Engineer: The target is a cytoplasmic protein from Hyphomicrobiales: MNRQELERAQSHSVHNRAELETSRRCGCFHCESVFTASAVLHWTDRSRVQGEWTALCPSCGIDSVIGDAAGFGMSPVFLREMKDRWFGSGRA

The starting binder is a nanobody: QVQLQESGGGLVQPGGSLRLSCAASGFTLSDYAMSWVRQAPGEGREWVSTIAVSEGKTYYADSVKGRFTIARDNVKNTLYLLMDSLKSDDTAVYYCARLASGPRLGDYWGQGTQVTVSS

The predicted pose of the binder on its target:
Amino acid sequence: MNRQELERAQSHSVHNRAELETSRRCGCFHCESVFTASAVLHWTDRSRVQGEWTALCPSCGIDSVIGDAAGFGMSPVFLREMKDRWFGSGRA
Amino acid sequence: QVQLQESGGGLVQPGGSLRLSCAASGFTLSDYAMSWVRQAPGEGREWVSTIAVSEGKTYYADSVKGRFTIARDNVKNTLYLLMDSLKSDDTAVYYCARLASGPRLGDYWGQGTQVTVSS
């Protein structure tokens, strides 16, 4: 993925409750786990309206969750490329 | 306006304990999930722990599970990391971070507090 595609994908990890509710599969690009939207039980940035809350990963608790309704497949390659870009080997 | 300020680091012997604090201003701590992240010399940042907004669900990296406890005090608007059974591998600068913007482990960070575990 090029820089613009990586940034566009990242923008779907913020304020994404409404989009995740229409997703079949969700993925975390911090711990690379894949799960259904129903596994997301906790949200951050709750000063906003509920549809704009930001998901926390059910496995690691980081706000790095993307749903497939964003137009990205939750493949291992996608999640690894996102992890490398945003969390990299020199970043946790 | 949003500020995070870590404190409570220091030099301890292996097996020792520390409590880190993160004073938050400019936002209501209870509206956000919060994390601790650490960075050892010459290494990347390593996620340590997260506390969720409601009901205080907590998450820990395997390397600290059972030894560290994340907590917050919503009255004082302060996040804590209670560290027990410290090892030399825990030596790092520790940062608190507010989780609101995804992949950078937070949109606001403190300046960090140094923890050094050495005999």
């Amino acid at each position: 993925m090029n820089r613009q595609e990586l940034e566009r994908a990242q923008s779907h990890s913020v304020h994404n409750r409404a989009e995740l509710e229409t997703s079949r599969r969700c993925g975390c690009f911090h711990c690379e786990s894949v799960f259904t939207a129903s596994a997301v039980l906790h949200w951050t940035d709750r000063s906003r309206v509920q549809g704009e809350w930001t998901a926390l990963c059910p496995s690691c608790g980081i706000d790095s969750v993307i749903g497939d309704a964003a137009g990205f497949g939750m493949s291992p390659v996608f999640l690894r490329e996102m992890k490398d870009r945003w969390f990299g080997s020199g970043r946790a | 306006q949003v500020q995070l300020q870590e404190s409570g680091g220091g030099l301890v012997q292996p097996g020792g304990s520390l409590r880190l604090s993160c004073a938050a201003s400019g936002f209501t701590l209870s509206d956000y999930a919060m994390s601790w992240v650490r960075q050892a010399p010459g290494e990347g940042r390593e996620w340590v722990s997260t506390i969720a907004v409601s009901e205080g669900k907590t998450y820990y990296a395997d390397s600290v599970k059972g030894r560290f406890t994340i907590a917050r005090d919503n009255v004082k608007n302060t996040l804590y990391l209670l560290m027990d059974s410290l090892k030399s591998d825990d030596t790092a600068v520790y940062y608190c971070a507010r989780l609101a913007s995804g992949p950078r482990l937070g949109d606001y960070w403190g300046q960090g507090t140094q923890v050094t575990v050495s005999s």

Where do they meet?

Analyst: Mostly on target loops. CDR1 lies along target residues T44 to S47, CDR2 meets H42, R46 and S59 to G61, and CDR3 reaches from D63 to the helical W86 and F87. All structures and outcomes here are computed predictions, untested by experiment. Each mutant is built on the best design so far and compared with it.

Engineer: Binder S101, in CDR3, only grazes target Q10, V14 and D63. What does S101L do?

Analyst: It ranks worse, so serine stays. The mutant cannot be placed reliably on the target, perhaps because leucine crowds the loop.

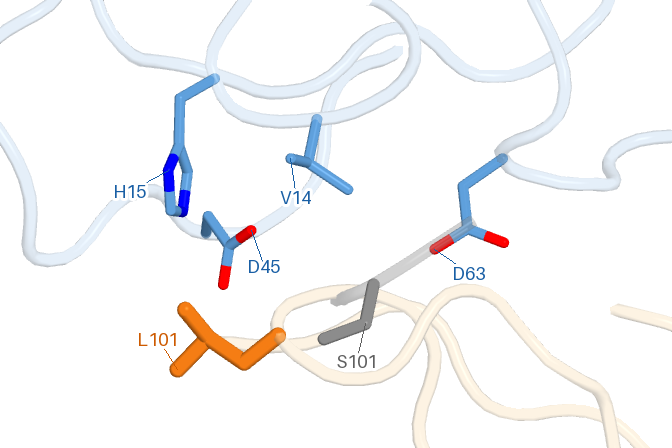
S101L, with the old side chain gray, the new one orange, and target V14, H15, D45 and D63 blue. Here and below, any dashes link polar atoms that lie close in one sampled model; the text goes by what most predictions agree on, which may be fewer bonds.

Engineer: In CDR2, Y59 rests against target S59, C60 and G61. What about Y59L?

Analyst: Predicted binding is reduced, and the binding mode becomes uncertain. A flat ring probably covers this stretch of small residues better than branched leucine does.

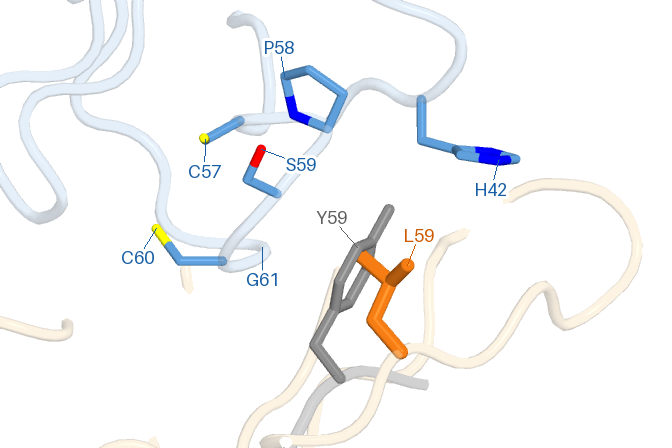
Y59L with target H42 and C57 to G61.

Engineer: P103 in CDR3 contacts target Q10 and W86. How does P103G fare?

Analyst: It is expected to enhance affinity and is carried forward. The G103 backbone hydrogen bonds with target D63, including its backbone, while binder G102 gains hydrogen bonds to target Q10 and S13. Binder R104 no longer sits near the like charge of target R85, though binder L99 and L105 lose their packing against target I62. Glycine supplies the backbone NH that proline lacks, and its flexibility probably lets the loop settle against the target.

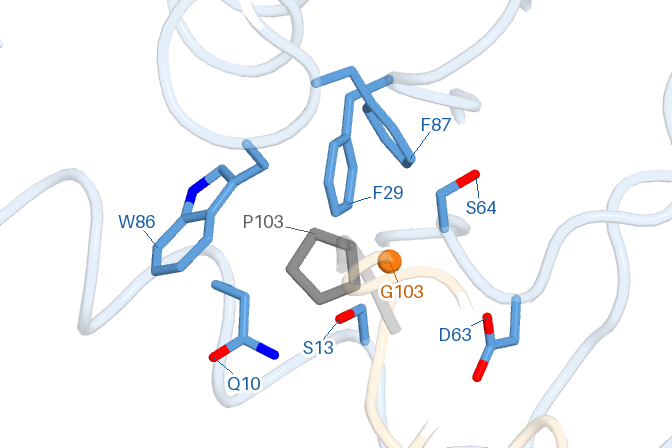
P103G with target Q10, S13, D63 and W86.

Engineer: T50 in CDR2 sits against target G61. What happens with T50Y?

Analyst: It ranks far worse, with no dependable model of the complex. There may be too little room for a ring so near the target backbone.

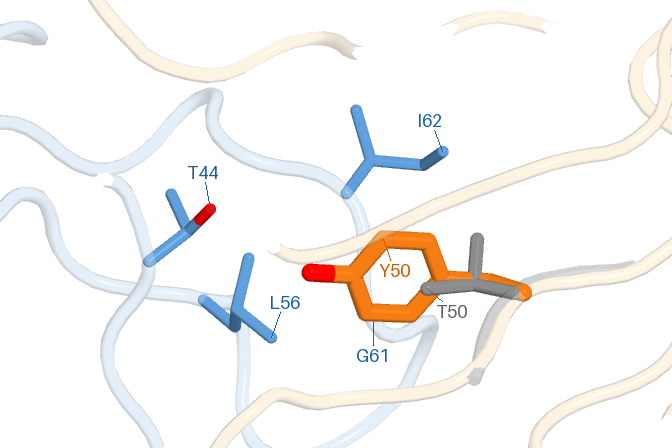
T50Y laid onto the earlier design's pose, with target T44, L56, G61 and I62.

Engineer: A33 in CDR1 touches target L56 and hydrogen bonds through its backbone to target T44. And A33R?

Analyst: That is predicted to be strongly deleterious. No clear binding arrangement emerges, and a long, charged arginine probably cannot fit where a methyl group meets leucine.

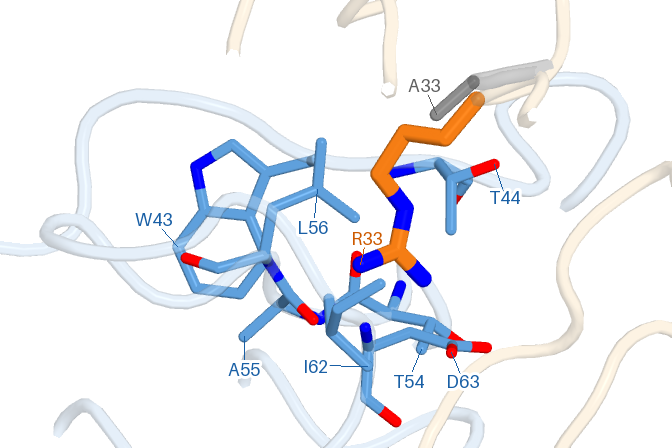
A33R laid onto the earlier design's pose, with target W43, T44, L56 and I62.

Engineer: The backbone of G102 in CDR3 now hydrogen bonds to target Q10, S13 and D63. What does G102F give?

Analyst: A large drop in predicted binding. The nanobody's placement is uncertain, but a bulky ring could push the loop away from those partners.

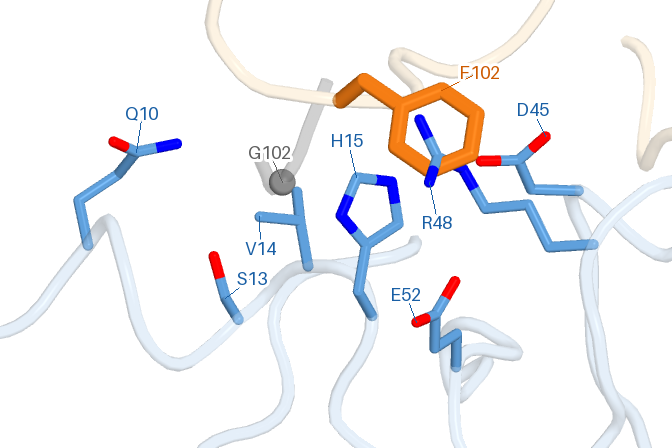
G102F laid onto the earlier design's pose, with target Q10, S13, V14 and H15.

Engineer: Back at binder T50, against target G61, how does T50D compare?

Analyst: It is far inferior by the score and yields no trustworthy pose. Aspartate is close to threonine in size, so the cost may lie in burying a charge.

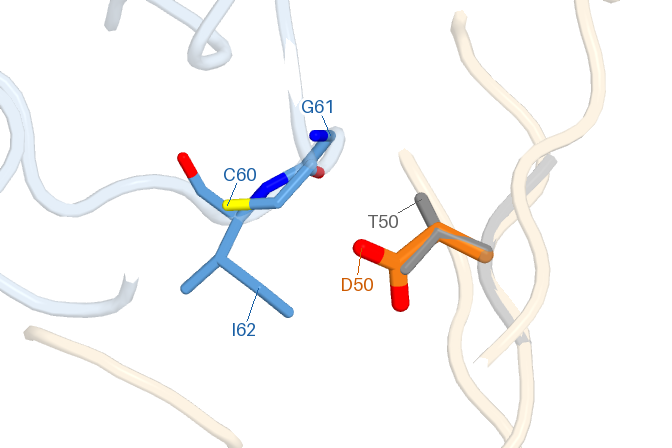
T50D laid onto the earlier design's pose, with target C60, G61 and I62.

Engineer: R104 in CDR3 hydrogen bonds to target Q10 and lies against target W86. What about R104Y?

Analyst: It is expected to reduce affinity sharply, and the complex is poorly defined. Tyrosine presumably cannot reproduce arginine's combination of flexible reach and a polar tip.

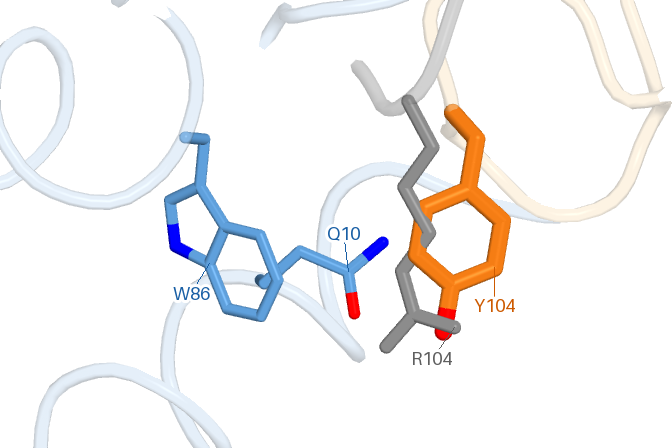
R104Y with target Q10 and W86.

Engineer: And G102D, at the binder glycine that meets target Q10, S13 and D63?

Analyst: That mutant ranks far worse. Its contacts cannot be read reliably, but aspartate may both crowd the loop and repel target D63.

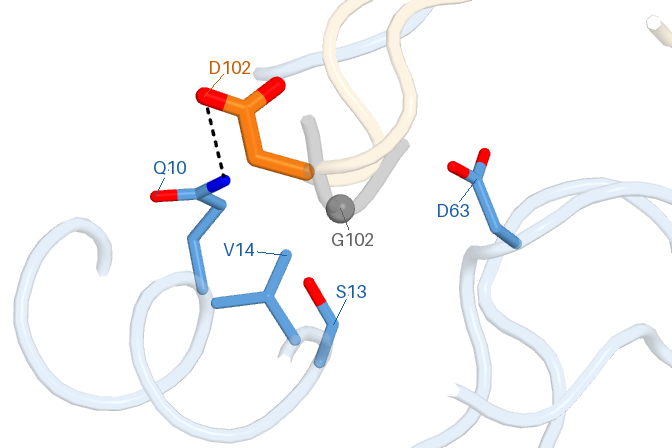
G102D with target Q10, S13, V14 and D63.

Engineer: E55 in CDR2 just brushes target H42. What follows from E55R?

Analyst: Predicted binding is greatly reduced, with no settled pose. So light a contact does not explain this, though added positive charge might be unfavorable in a loop facing target R46.

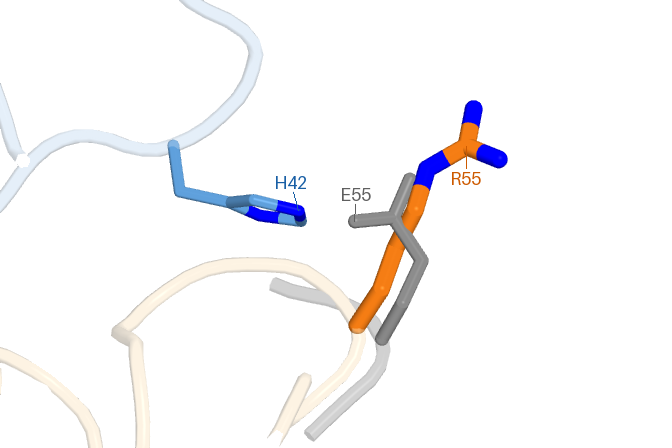
E55R laid onto the earlier design's pose, with target H42.

Engineer: What about Y59T, where the binder's ring covers target S59 to G61?

Analyst: It is predicted to be highly deleterious, leaving the binding mode unresolved. Threonine keeps a hydroxyl but is probably too short to cover that loop.

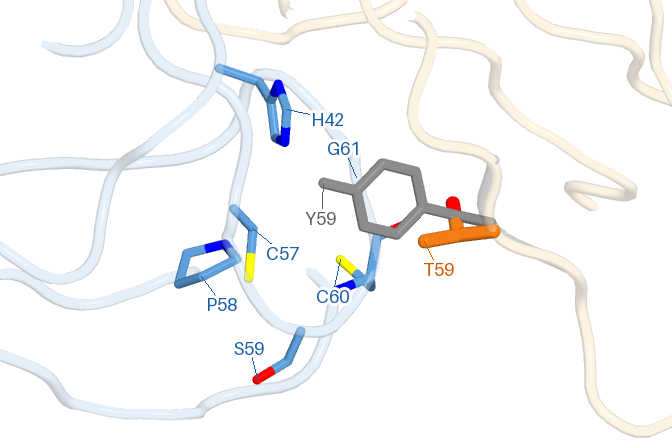
Y59T laid onto the earlier design's pose, with target H42 and C57 to G61.

Engineer: How does T50L fare at the binder's contact with target G61?

Analyst: It ranks far worse and gives no convincing complex. With tyrosine and aspartate, it suggests that this position needs something both small and uncharged.

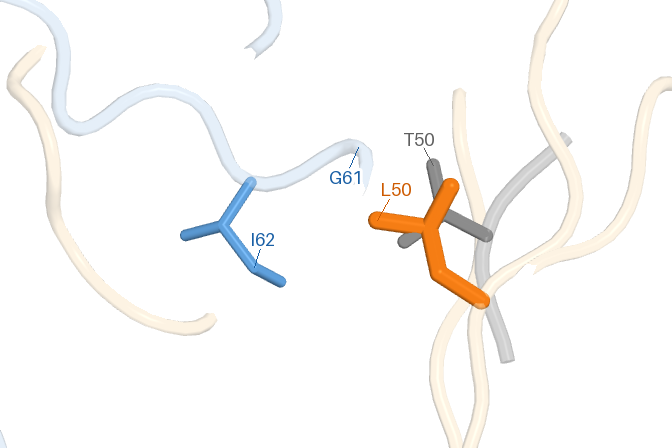
T50L with target G61 and I62.

Engineer: L105 in CDR3 leans on target F87. What does L105V do?

Analyst: Affinity is expected to fall steeply. Valine still touches target F87, so the contacts offer no clear explanation. The shorter side chain may fill the space less well.

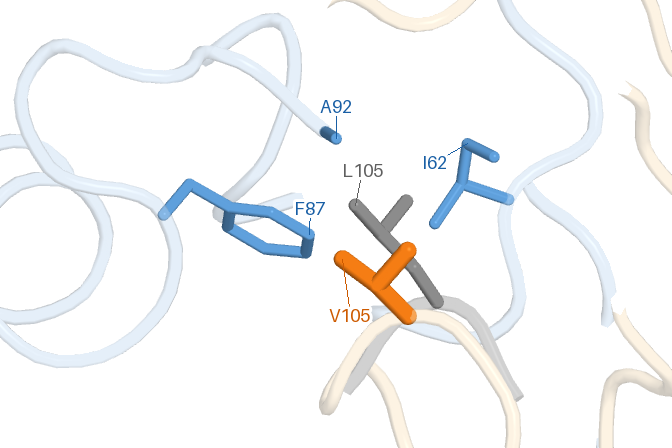
L105V with target I62, F87 and A92.

Engineer: G102A adds a methyl group where the binder backbone bonds to target Q10, S13 and D63. The result?

Analyst: It is much inferior by the score. A102 packs against target S13 and D63 and keeps the bonds to Q10 and D63, but not to S13. Binder L105 regains target I62, yet binder S101 loses its hydrogen bond to target Q10, and G103 its backbone pairing with target D63. Since even alanine is costly, the loop probably depends on glycine's small size or backbone freedom.

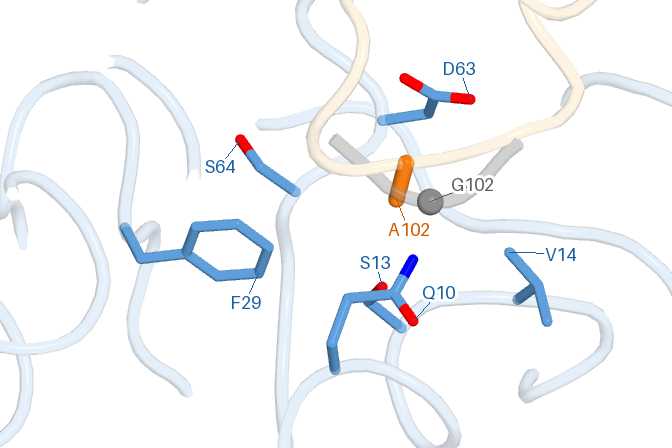
G102A with target Q10, S13, V14 and D63.

Engineer: L99 in CDR3 packs against target D63 and makes a backbone hydrogen bond to target T44. What about L99T?

Analyst: Predicted binding is much reduced, and the pose is unreliable. Threonine could in principle make the same backbone bond, so leucine's nonpolar bulk is probably what is missed.

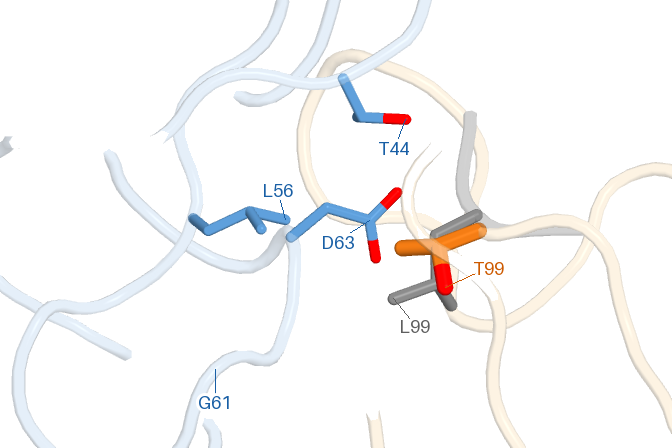
L99T laid onto the earlier design's pose, with target T44, L56, G61 and D63.

Engineer: And Y59V, at the binder tyrosine lying over target S59, C60 and G61?

Analyst: It ranks far worse, without a well-defined complex. Leucine, threonine and valine all fall short, which points to a need for tyrosine's broad ring.

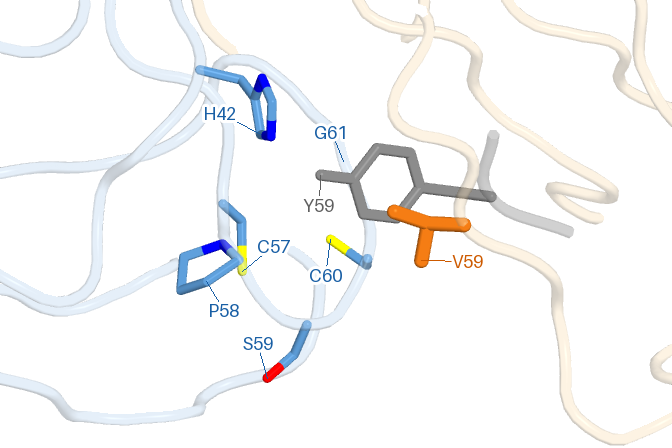
Y59V with target H42 and C57 to G61.

Engineer: What does G102L do at the binder's contact with target Q10, S13 and D63?

Analyst: It is predicted to be strongly deleterious. The nanobody has no clear placement, consistent with a loop that has little tolerance for any side chain here.

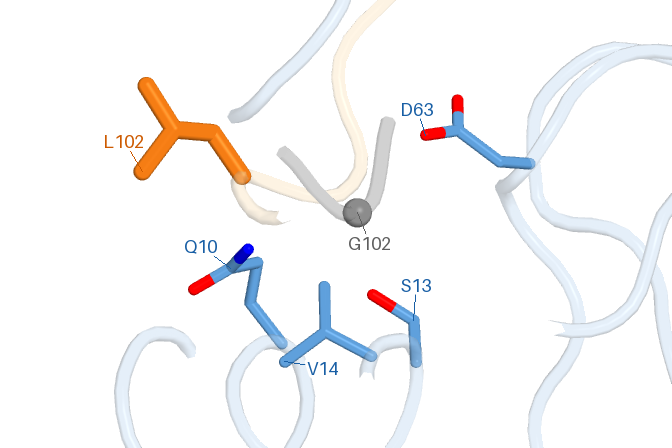
G102L with target Q10, S13, V14 and D63.

Engineer: K57 in CDR2 rests on target H42. How does K57V compare?

Analyst: It is superior by the score and becomes the best design so far. Valine keeps the contact with target H42, while binder S54 loses its hydrogen bond to target R46. The contacts do not account for the gain, though a compact, neutral side chain may suit the histidine better than flexible, charged lysine.

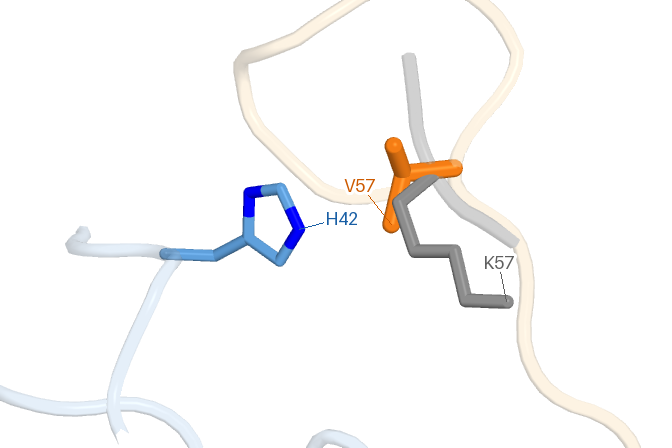
K57V with target H42.

Engineer: S54 in CDR2 now only skims target H42. What about S54D?

Analyst: Predicted binding is improved, and the mutation is kept. D54 packs against target H42, hydrogen bonds to it and forms a salt bridge with target R46. That pairing probably outweighs the lost contact between binder A52 and target H42.

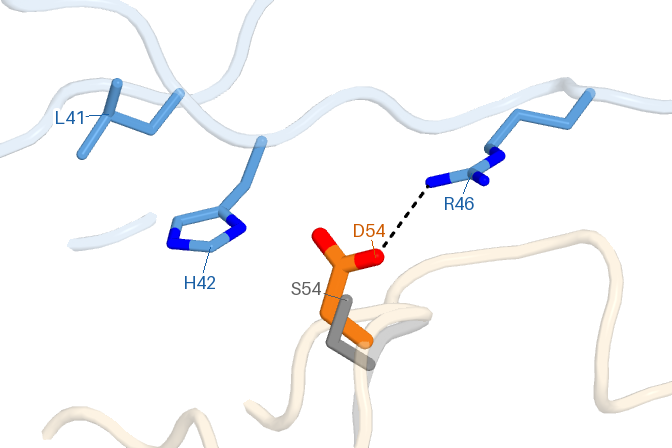
S54D with target L41, H42 and R46.

Engineer: Which design ranks best overall?

Analyst: The one carrying P103G, K57V and S54D, which ranks far better than the start and has a confidently predicted interface: QVQLQESGGGLVQPGGSLRLSCAASGFTLSDYAMSWVRQAPGEGREWVSTIAVDEGVTYYADSVKGRFTIARDNVKNTLYLLMDSLKSDDTAVYYCARLASGGRLGDYWGQGTQVTVSS

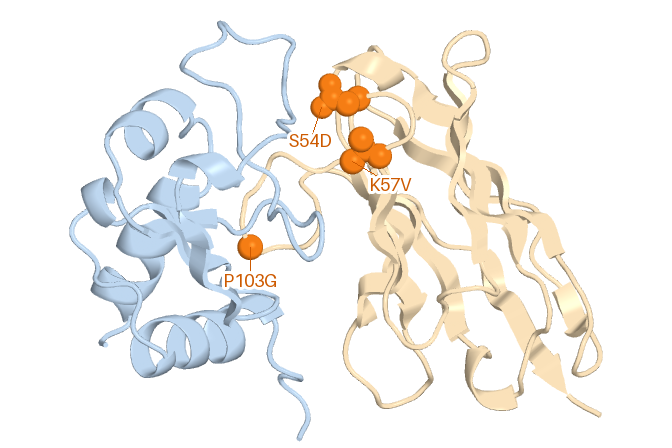
The final complex, with the target pale blue, the binder pale orange and the side chains that differ from the start as orange spheres.

Engineer: What does this target want from a binder?

Analyst: The predictions favor close backbone contact. Binder D31 and A33 use their backbones to hydrogen bond along target T44 to R46, and binder A100 to G103 do likewise around target D63, with glycine preferred at 102 and 103. On either side, the favored CDR3 residues are leucine at 99 and 105, against target I62, and arginine at 104, against target W86. Framework W47 contacts target H30, C60 and I62, though no mutant tests it.

In CDR2, the predictions favor small, neutral threonine at 50, an aromatic ring at 59 over target S59 to G61, compact valine at 57 beside target H42, and an acid at 54 paired with target R46. They disfavor added bulk at binder positions 33, 50 and 101, charge at 50, arginine at 55, shorter side chains at 59, 99 and 105, and every side chain tried at 102.